User: The target is the chaperone NapD from a Candidatus Competibacteraceae bacterium.

Target sequence: MSQNVHIASLVVLTQPDSWRTIHDAILALPGATVPASDPVGKLVVVLETETESDILSMTTQITAMKGVLTANLVYHQIEDAATLEEEL

Starting binder: MSNMSRPERILVRYPIAFAEGMKEFMKDFSPEEKKRKLGKYKEMLKEMIKEASSDKARKRYERALKILNEL

Backbone model:
């Protein structure tokens, strides 16, 4: 197993006063994007990583951020990068 | 136009992951807020379905659109 891409979607809940800081900290993580956020303290995070272990590590890092209440995985997908590139 | 924001890039590249995240994200929004927030993405998915280069890509966009339509 050498050339997989792991894609995970997380919903992150934060204290509302912290959501902007947390948004920016998440974007600094390699392979992380935040396609949706709301000032109520709710963010969607998509992680694109080489391994499932990286998803777990990054989820732990996000959960440890000050003001993060929860970070829950809601979707996980594995793609073979070579097969994806060759798809019609 | 052709400049894609980060949410649009994720929608194009990982439509199901985008839609599943939005499903949980949108649970507490009113129907009016859901309509306003999702309209552009549904429109993009319809265009991607129409222009999909493969059955695999088209089915992924169709699944994502179905998820968003059920919100």
């Amino acid at each position: 197993m050498s050339q997989n891409v792991h894609i995970a979607s997380l919903v992150v809940l934060t204290q509302p006063d912290s959501w902007r800081t947390i948004h920016d900290a998440i974007l600094a993580l390699p392979g992380a994007t935040v396609p949706a956020s709301d000032p109520v303290g709710k963010l969607v995070v998509v992680l694109e990583t080489e391994t499932e272990s990286d998803i777990l590590s990054m989820t732990t890092q996000i959960t440890a951020m000050k003001g993060v209440l929860t970070a829950n995985l809601v979707y996980h997908q594995i793609e073979d990068a070579a097969t994806l590139e060759e798809e019609l | 136009m052709s400049n894609m924001s980060r949410p649009e890039r994720i929608l194009v590249r990982y439509p199901i992951a985008f839609a599943e995240g939005m499903k949980e994200f949108m649970k507490d929004f009113s129907p009016e807020e859901k309509k306003r927030k999702l309209g552009k993405y549904k429109e993009m998915l319809k265009e991607m379905i129409k222009e999909a280069s493969s059955d695999k890509a088209r089915k992924r966009y169709e699944r994502a659109l179905k998820i968003l339509n059920e919100l």

Reply: All structures and binding outcomes here are computed predictions, and none has been measured.

User: Binder Arg6, in helix 1, rests on target Leu27, and Tyr14, in the next loop, lies against target Ile7 and Glu48, hydrogen-bonding to the latter. Is binding gained or reduced with Arg6→Lys/Tyr14→Phe?

Reply: Neither; it's predicted to be unchanged, so the starting design remains the current lead. Lys6 only grazes Leu27. Phe14 loses the hydrogen bond but keeps its packing and adds target Leu84, suggesting the ring matters more than the hydroxyl.

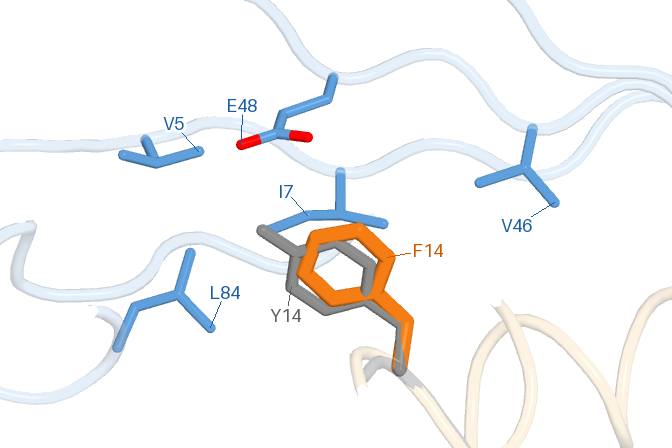
Tyr14→Phe near target Ile7, Glu48 and Leu84, with the old side chain gray, the new one orange and target residues blue. In every panel, a dashed line is a polar contact in that particular model; only those that persist from model to model count as bonds in the text.

User: Binder Ser53, in a loop, has no lasting target contact, while Lys56 in helix 4 leans on target Glu87. Tell me whether Ser53→Arg/Lys56→Glu affects binding.

Reply: It doesn't appear to in the model, and the lead stands. Arg53 finds no partner, Glu56 puts like charge near Glu87, and binder Arg6 leaves target Leu27. This edge of the interface seems forgiving.

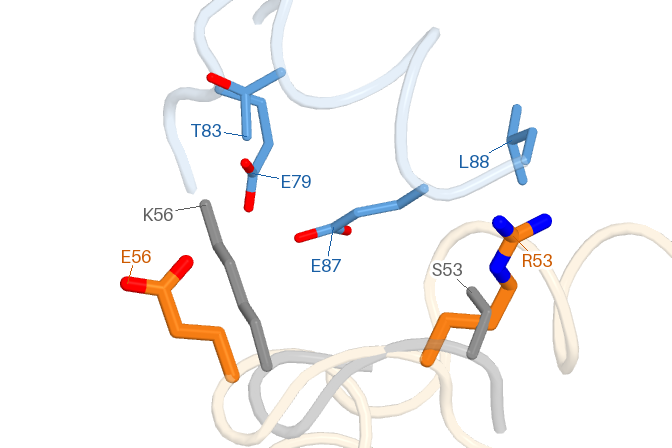
Ser53→Arg/Lys56→Glu near target Glu79 and Glu87.

User: Binder Arg13 in helix 1 forms a salt bridge with target Glu48, and Met22 in helix 2 brushes target Ala36. What would you expect from Arg13→Lys/Met22→Ile?

Reply: Expect roughly unchanged binding, so neither is kept. Lys13 preserves the bridge, and Ile22 only skims target Ala36 and Val44. Both mutations conserve the chemistry, which probably explains it.

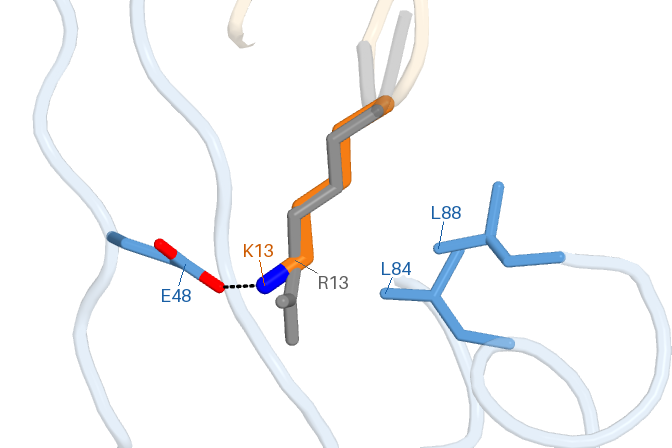
Arg13→Lys beside target Glu48.

User: In helix 2, binder Gly21 lightly touches target Ser9, Val11, Val44 and Val74. Phe25 covers target Ala36, Ser37, Asp38, Lys42 and Val44, with a backbone hydrogen bond to Lys42. Is binding gained or reduced with Gly21→Thr/Phe25→Val?

Reply: Greatly reduced, by prediction, and both are dropped. No reliable bound arrangement emerges. Threonine may crowd the target's strands, or valine may be too small to replace the ring; both also suit helices poorly.

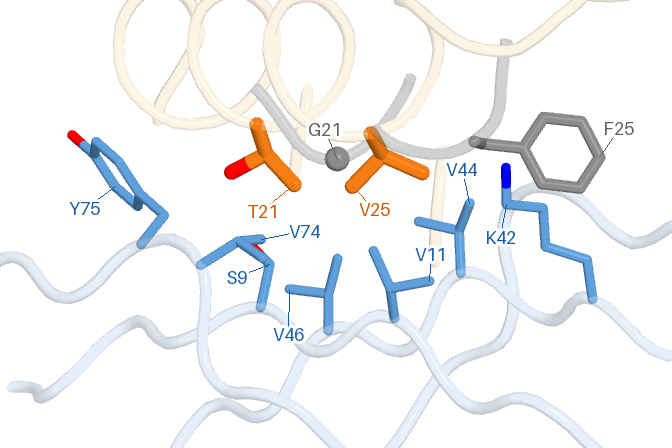
Gly21→Thr/Phe25→Val near target Ser9, Val11, Lys42 and Val44.

User: Binder Tyr14 sits on target Ile7 and Glu48, and Phe25 on the patch around target Lys42. Tell me whether Tyr14→Asp/Phe25→Trp affects binding.

Reply: It seems to: predicted binding weakens, and the lead stays. Asp14 packs on target Ile7, Val46 and Glu48, but brings its charge close to that glutamate. Trp25 trades target Asp38 for Leu43 and adds a hydrogen bond to Lys42's backbone, while binder Lys37 pairs with Asp38. Replacing ring 14 with an acid is a plausible cause, though tryptophan may contribute.

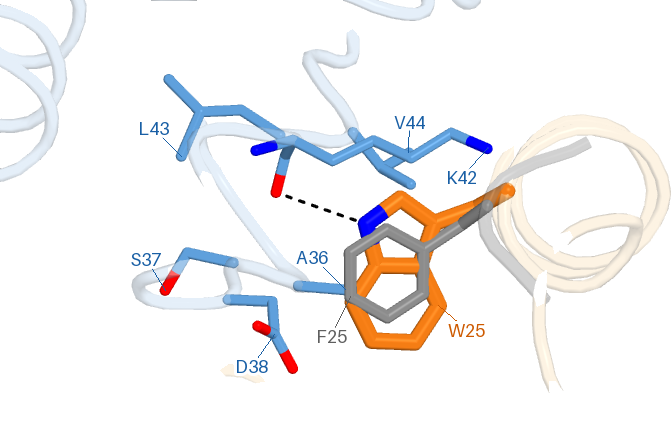
Phe25→Trp among target Ala36, Ser37, Lys42 and Val44.

User: Binder Gly21 barely reaches the target's strands, and Glu24, a turn further on, lies against target Val11 and Val74. What would you expect from Gly21→Ala/Glu24→Asp?

Reply: Expect similar binding, with no new lead. Ala21 settles on target Val44, and Asp24 retains both valines. Binder Lys27 gains a backbone hydrogen bond to target Lys42 as binder Asp28 loses its salt bridge there. A methyl group apparently fits at 21.

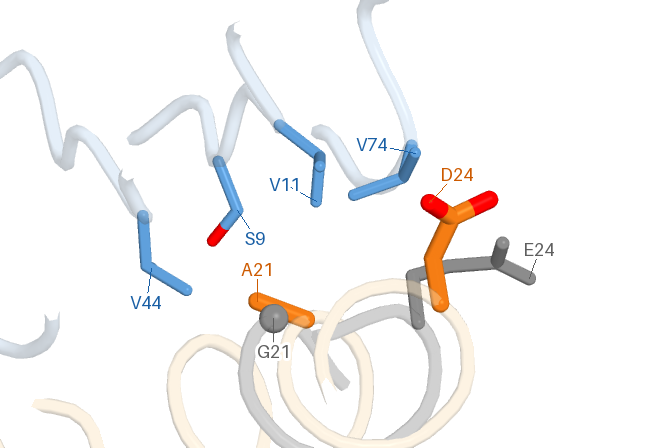
Gly21→Ala/Glu24→Asp near target Val11, Val44 and Val74.

User: Binder Arg13 pairs with target Glu48, and Lys37 in helix 3 just grazes target Asp38. Is binding gained or reduced with Arg13→Glu/Lys37→Arg?

Reply: Gained, in the prediction, and this becomes the current lead. Arg37 forms a salt bridge with Asp38 and hydrogen-bonds to the backbone of target Ser37. Glu13 faces Glu48 with like charge, so arginine's reach and extra hydrogen-bond donors are the likelier explanation, although the mutations come together.

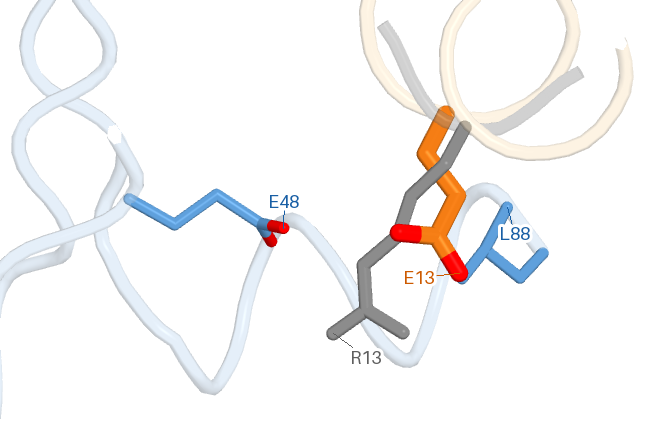
Arg13→Glu near target Glu48 and Leu88.

User: Binder Glu13 now sits near target Glu48, and Gly21 is close to target Val44. Tell me whether Glu13→Asp/Gly21→Leu affects binding.

Reply: It seems to: modelled binding weakens sharply, with no dependable placement of the binder, so both are discarded. Aspartate keeps the charge, which casts suspicion on leucine. The gap at 21 may admit alanine but nothing bulkier.

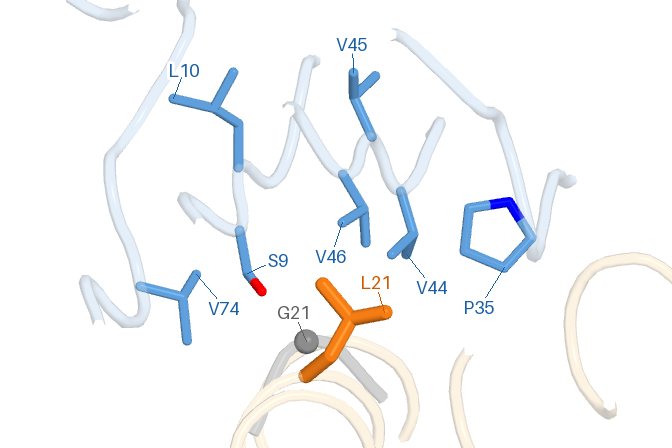
Gly21→Leu near target Ser9, Val44 and Val46.

User: In the current lead, Arg9 of helix 1 forms a salt bridge with target Glu48, and Phe18 of helix 2 rests on target Pro35. What would you expect from Arg9→Ile/Phe18→Tyr?

Reply: Expect weaker binding, likely, so the lead holds. Tyr18 still meets Pro35, but Ile9 has no lasting contact. Losing the positive charge beside Glu48 may be costly with binder Glu13 nearby, though the added hydroxyl isn't ruled out.

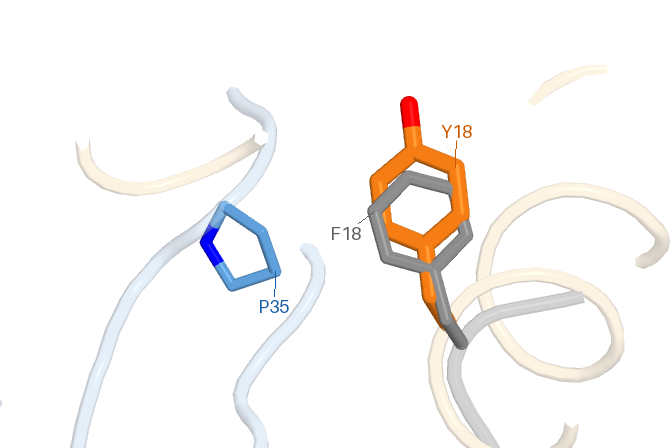
Phe18→Tyr against target Pro35.

User: In helix 4, binder Lys56 pairs with target Glu87, and Arg60 with target Glu79. Is binding gained or reduced with Lys56→Arg/Arg60→Lys?

Reply: Neither; the prediction is about level, and the swap isn't kept. Each new residue bridges to both glutamates, but such exposed charge pairs probably add little.

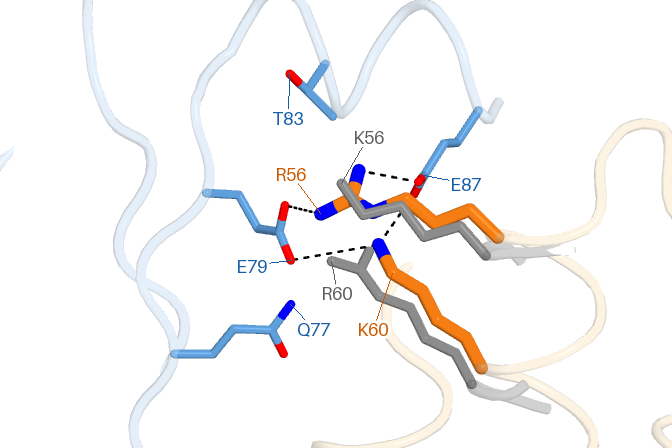
Lys56→Arg/Arg60→Lys near target Glu79 and Glu87.

User: Binder Pro7 in helix 1 touches target Pro35, and Phe25 spans target Ala36 to Asp38 and Lys42 to Val44. Tell me whether Pro7→Glu/Phe25→Gln affects binding.

Reply: It seems to: predicted binding falls steeply, and the lead is retained. Glu7 still touches Pro35. Gln25 hydrogen-bonds to Lys42's backbone but packs only against Lys42 and Val44, and binder Arg37 loses its bond to target Ser37. A polar side chain probably cannot replace the ring's broad coverage, though losing proline may also count.

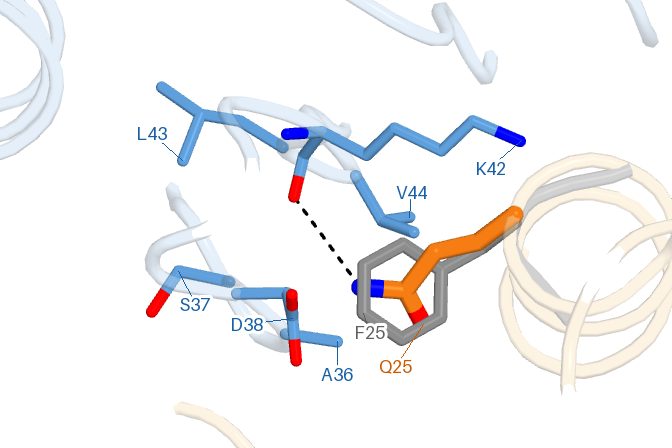
Phe25→Gln near target Ala36, Lys42 and Val44.

User: Binder Gly21 lightly touches the target's strands, and Ser53 has no steady partner. What would you expect from Gly21→Ala/Ser53→Lys?

Reply: Expect little change, so the pair isn't adopted. Ala21 again meets target Val44, Lys53 brushes target Leu88, and binder Arg9 hydrogen-bonds to target Thr33. These additions seem too modest to matter.

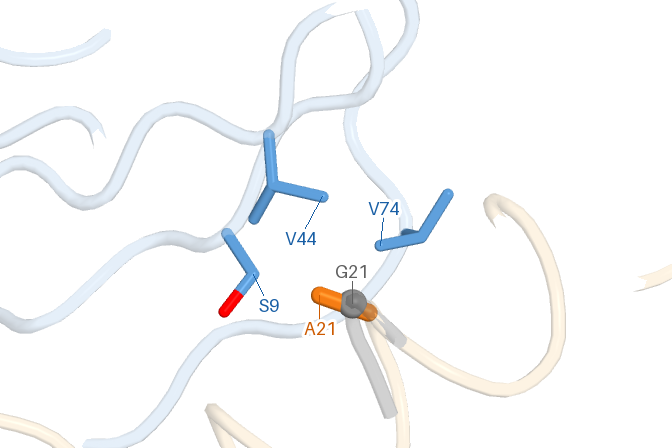
Gly21→Ala near target Ser9, Val44 and Val74.

User: Binder Glu20 in helix 2 lies on target Tyr75, and Arg60 pairs with target Glu79. Is binding gained or reduced with Glu20→Met/Arg60→Lys?

Reply: Neither; computed binding is similar, and the lead stays. Met20 keeps the Tyr75 contact, while Lys60 loses steady contact with the target. Position 20 seems not to need its charge, and the bridge from 60 looks dispensable.

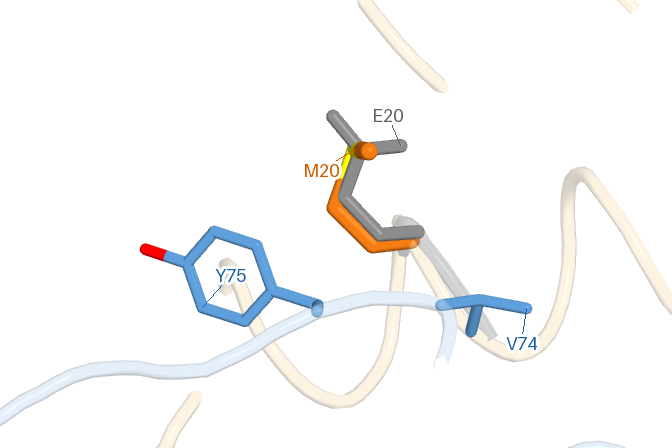
Glu20→Met near target Val74 and Tyr75.

User: Binder Ala17 in helix 2 sits against target Tyr75, its backbone hydrogen-bonded to target Ser9. Arg37 holds target Ser37 and Asp38. Tell me whether Ala17→Lys/Arg37→Lys affects binding.

Reply: It seems to: predicted binding is far weaker, with no convincing complex, and both are dropped. The starting design docks with Lys37, so Lys17 is the stronger suspect. Its long side chain probably prevents the helix's close approach.

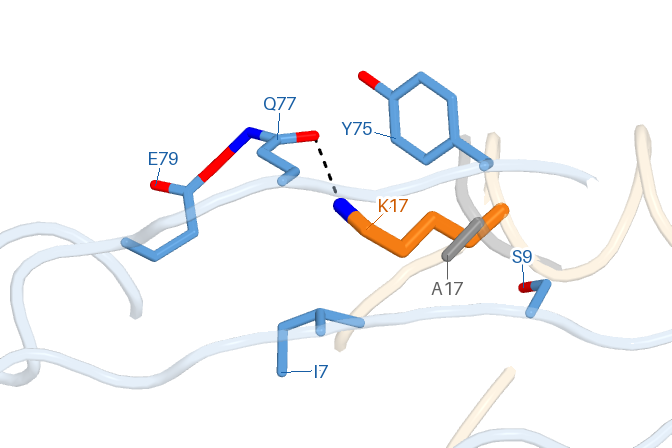
Ala17→Lys near target Ile7, Ser9 and Tyr75.

User: Binder Glu13 is near target Glu48, and Gly39 in helix 3 has no regular contact. What would you expect from Glu13→Arg/Gly39→Asn?

Reply: Expect much the same binding, so Glu13 stays. Arg13 restores the salt bridge and reaches target Leu88, while Asn39 finds no partner. Charge at 13 seems to matter little, which supports Arg37 as the source of the earlier gain.

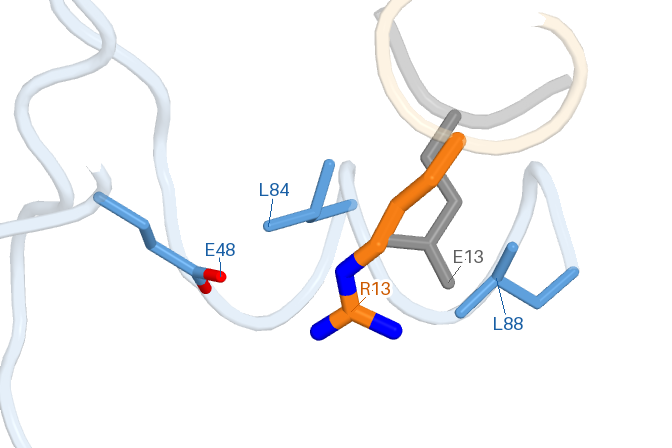
Glu13→Arg near target Glu48 and Leu88.

User: Binder Arg6 rests on target Leu27, and Gly21 skims target Val44 and its neighbors. Is binding gained or reduced with Arg6→Glu/Gly21→Ala?

Reply: Gained, according to the model, making this the current lead. Ala21 packs on Val44, Glu6 only grazes target Thr33, and binder Ile10 loses its Thr33 contact. Alanine brings no clear gain in its other pairings, so Glu6 or the combination may be responsible; the contacts don't show why.

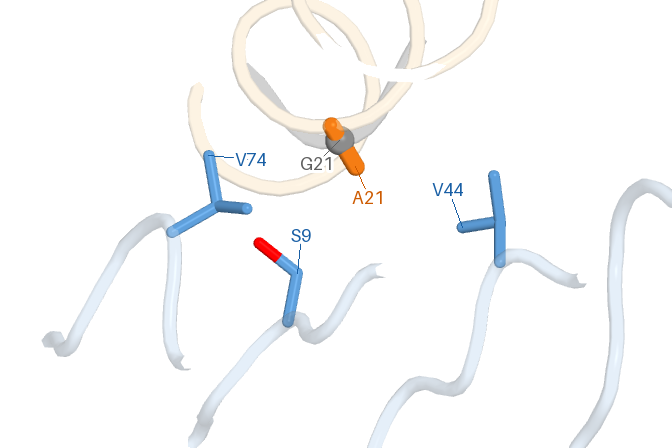
Gly21→Ala beside target Ser9, Val44 and Val74.

User: Binder Ser2, near the N-terminus, has no lasting contact, and Arg60 pairs with target Glu79. Tell me whether Ser2→Met/Arg60→Lys affects binding.

Reply: It doesn't appear to in the prediction, and neither is carried forward. Met2 remains unengaged, and Lys60 pairs with target Glu87 instead, apparently an even trade.

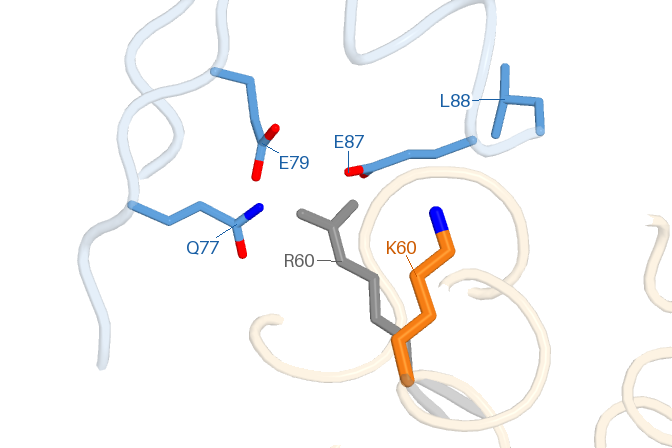
Arg60→Lys near target Glu79 and Glu87.

User: Binder Arg63 in helix 4 brushes target Tyr75, and the C-terminal Leu71 has no steady contact. What would you expect from Arg63→Glu/Leu71→Val?

Reply: Expect stronger binding, probably, and this becomes the current lead. Neither new residue holds a contact with the target, so the interface doesn't explain the gain. An effect on the binder's own fold or charge is possible.

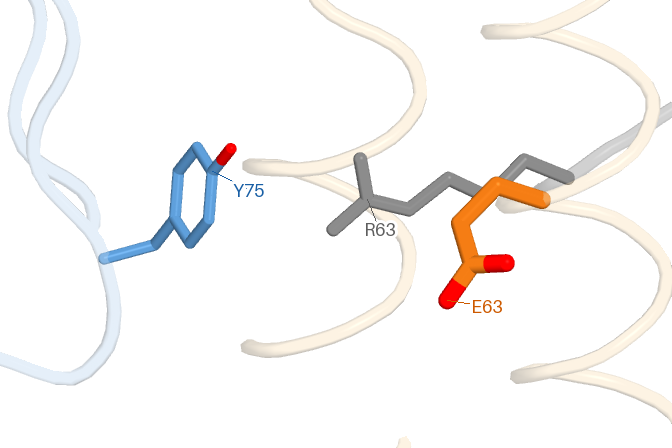
Arg63→Glu near target Tyr75.

User: Which design is best overall?

Reply: That last candidate, which carries Arg6→Glu/Arg13→Glu/Gly21→Ala/Lys37→Arg/Arg63→Glu/Leu71→Val. It is predicted to bind far better than the starting design, with a confidently modelled interface.

Final binder: MSNMSEPERILVEYPIAFAEAMKEFMKDFSPEEKKRRLGKYKEMLKEMIKEASSDKARKRYEEALKILNEV

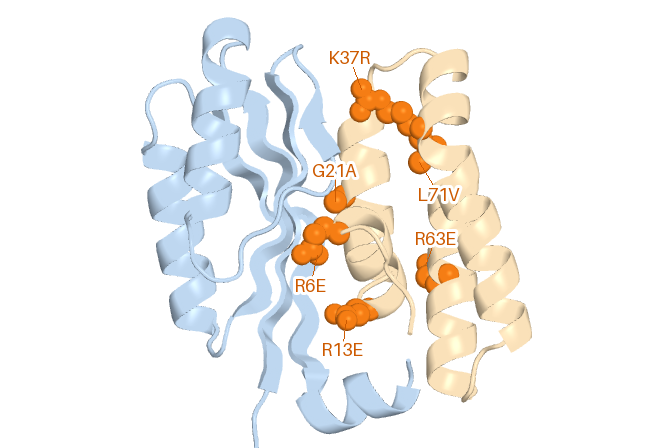
The final complex, with the target pale blue, the binder pale orange and side chains that differ from the start as orange spheres.

User: What does this target want from a binder?

Reply: The predictions favor a helix lying close against the target's strands. That means small residues at binder 17, by target Ser9 and Tyr75, and at 21, by target Val44. They also favor aromatic rings at either end: tyrosine or phenylalanine at 14, over target Ile7 and Glu48, and phenylalanine at 25, spanning the patch from target Ala36 to Val44.

Around this core, they favor binder Arg37 facing target Ser37 and Asp38, and Arg9 facing target Glu48. Binder Pro7 and Phe18 stay on target Pro35, while charges at 13, 56 and 60 seem negotiable.

Avoid bulk at 17 or 21, a small or polar residue at 25, an acid at 14, and losing the charge at 9. Each accompanies weaker predicted binding, though always alongside a second mutation, so the individual causes remain inferences.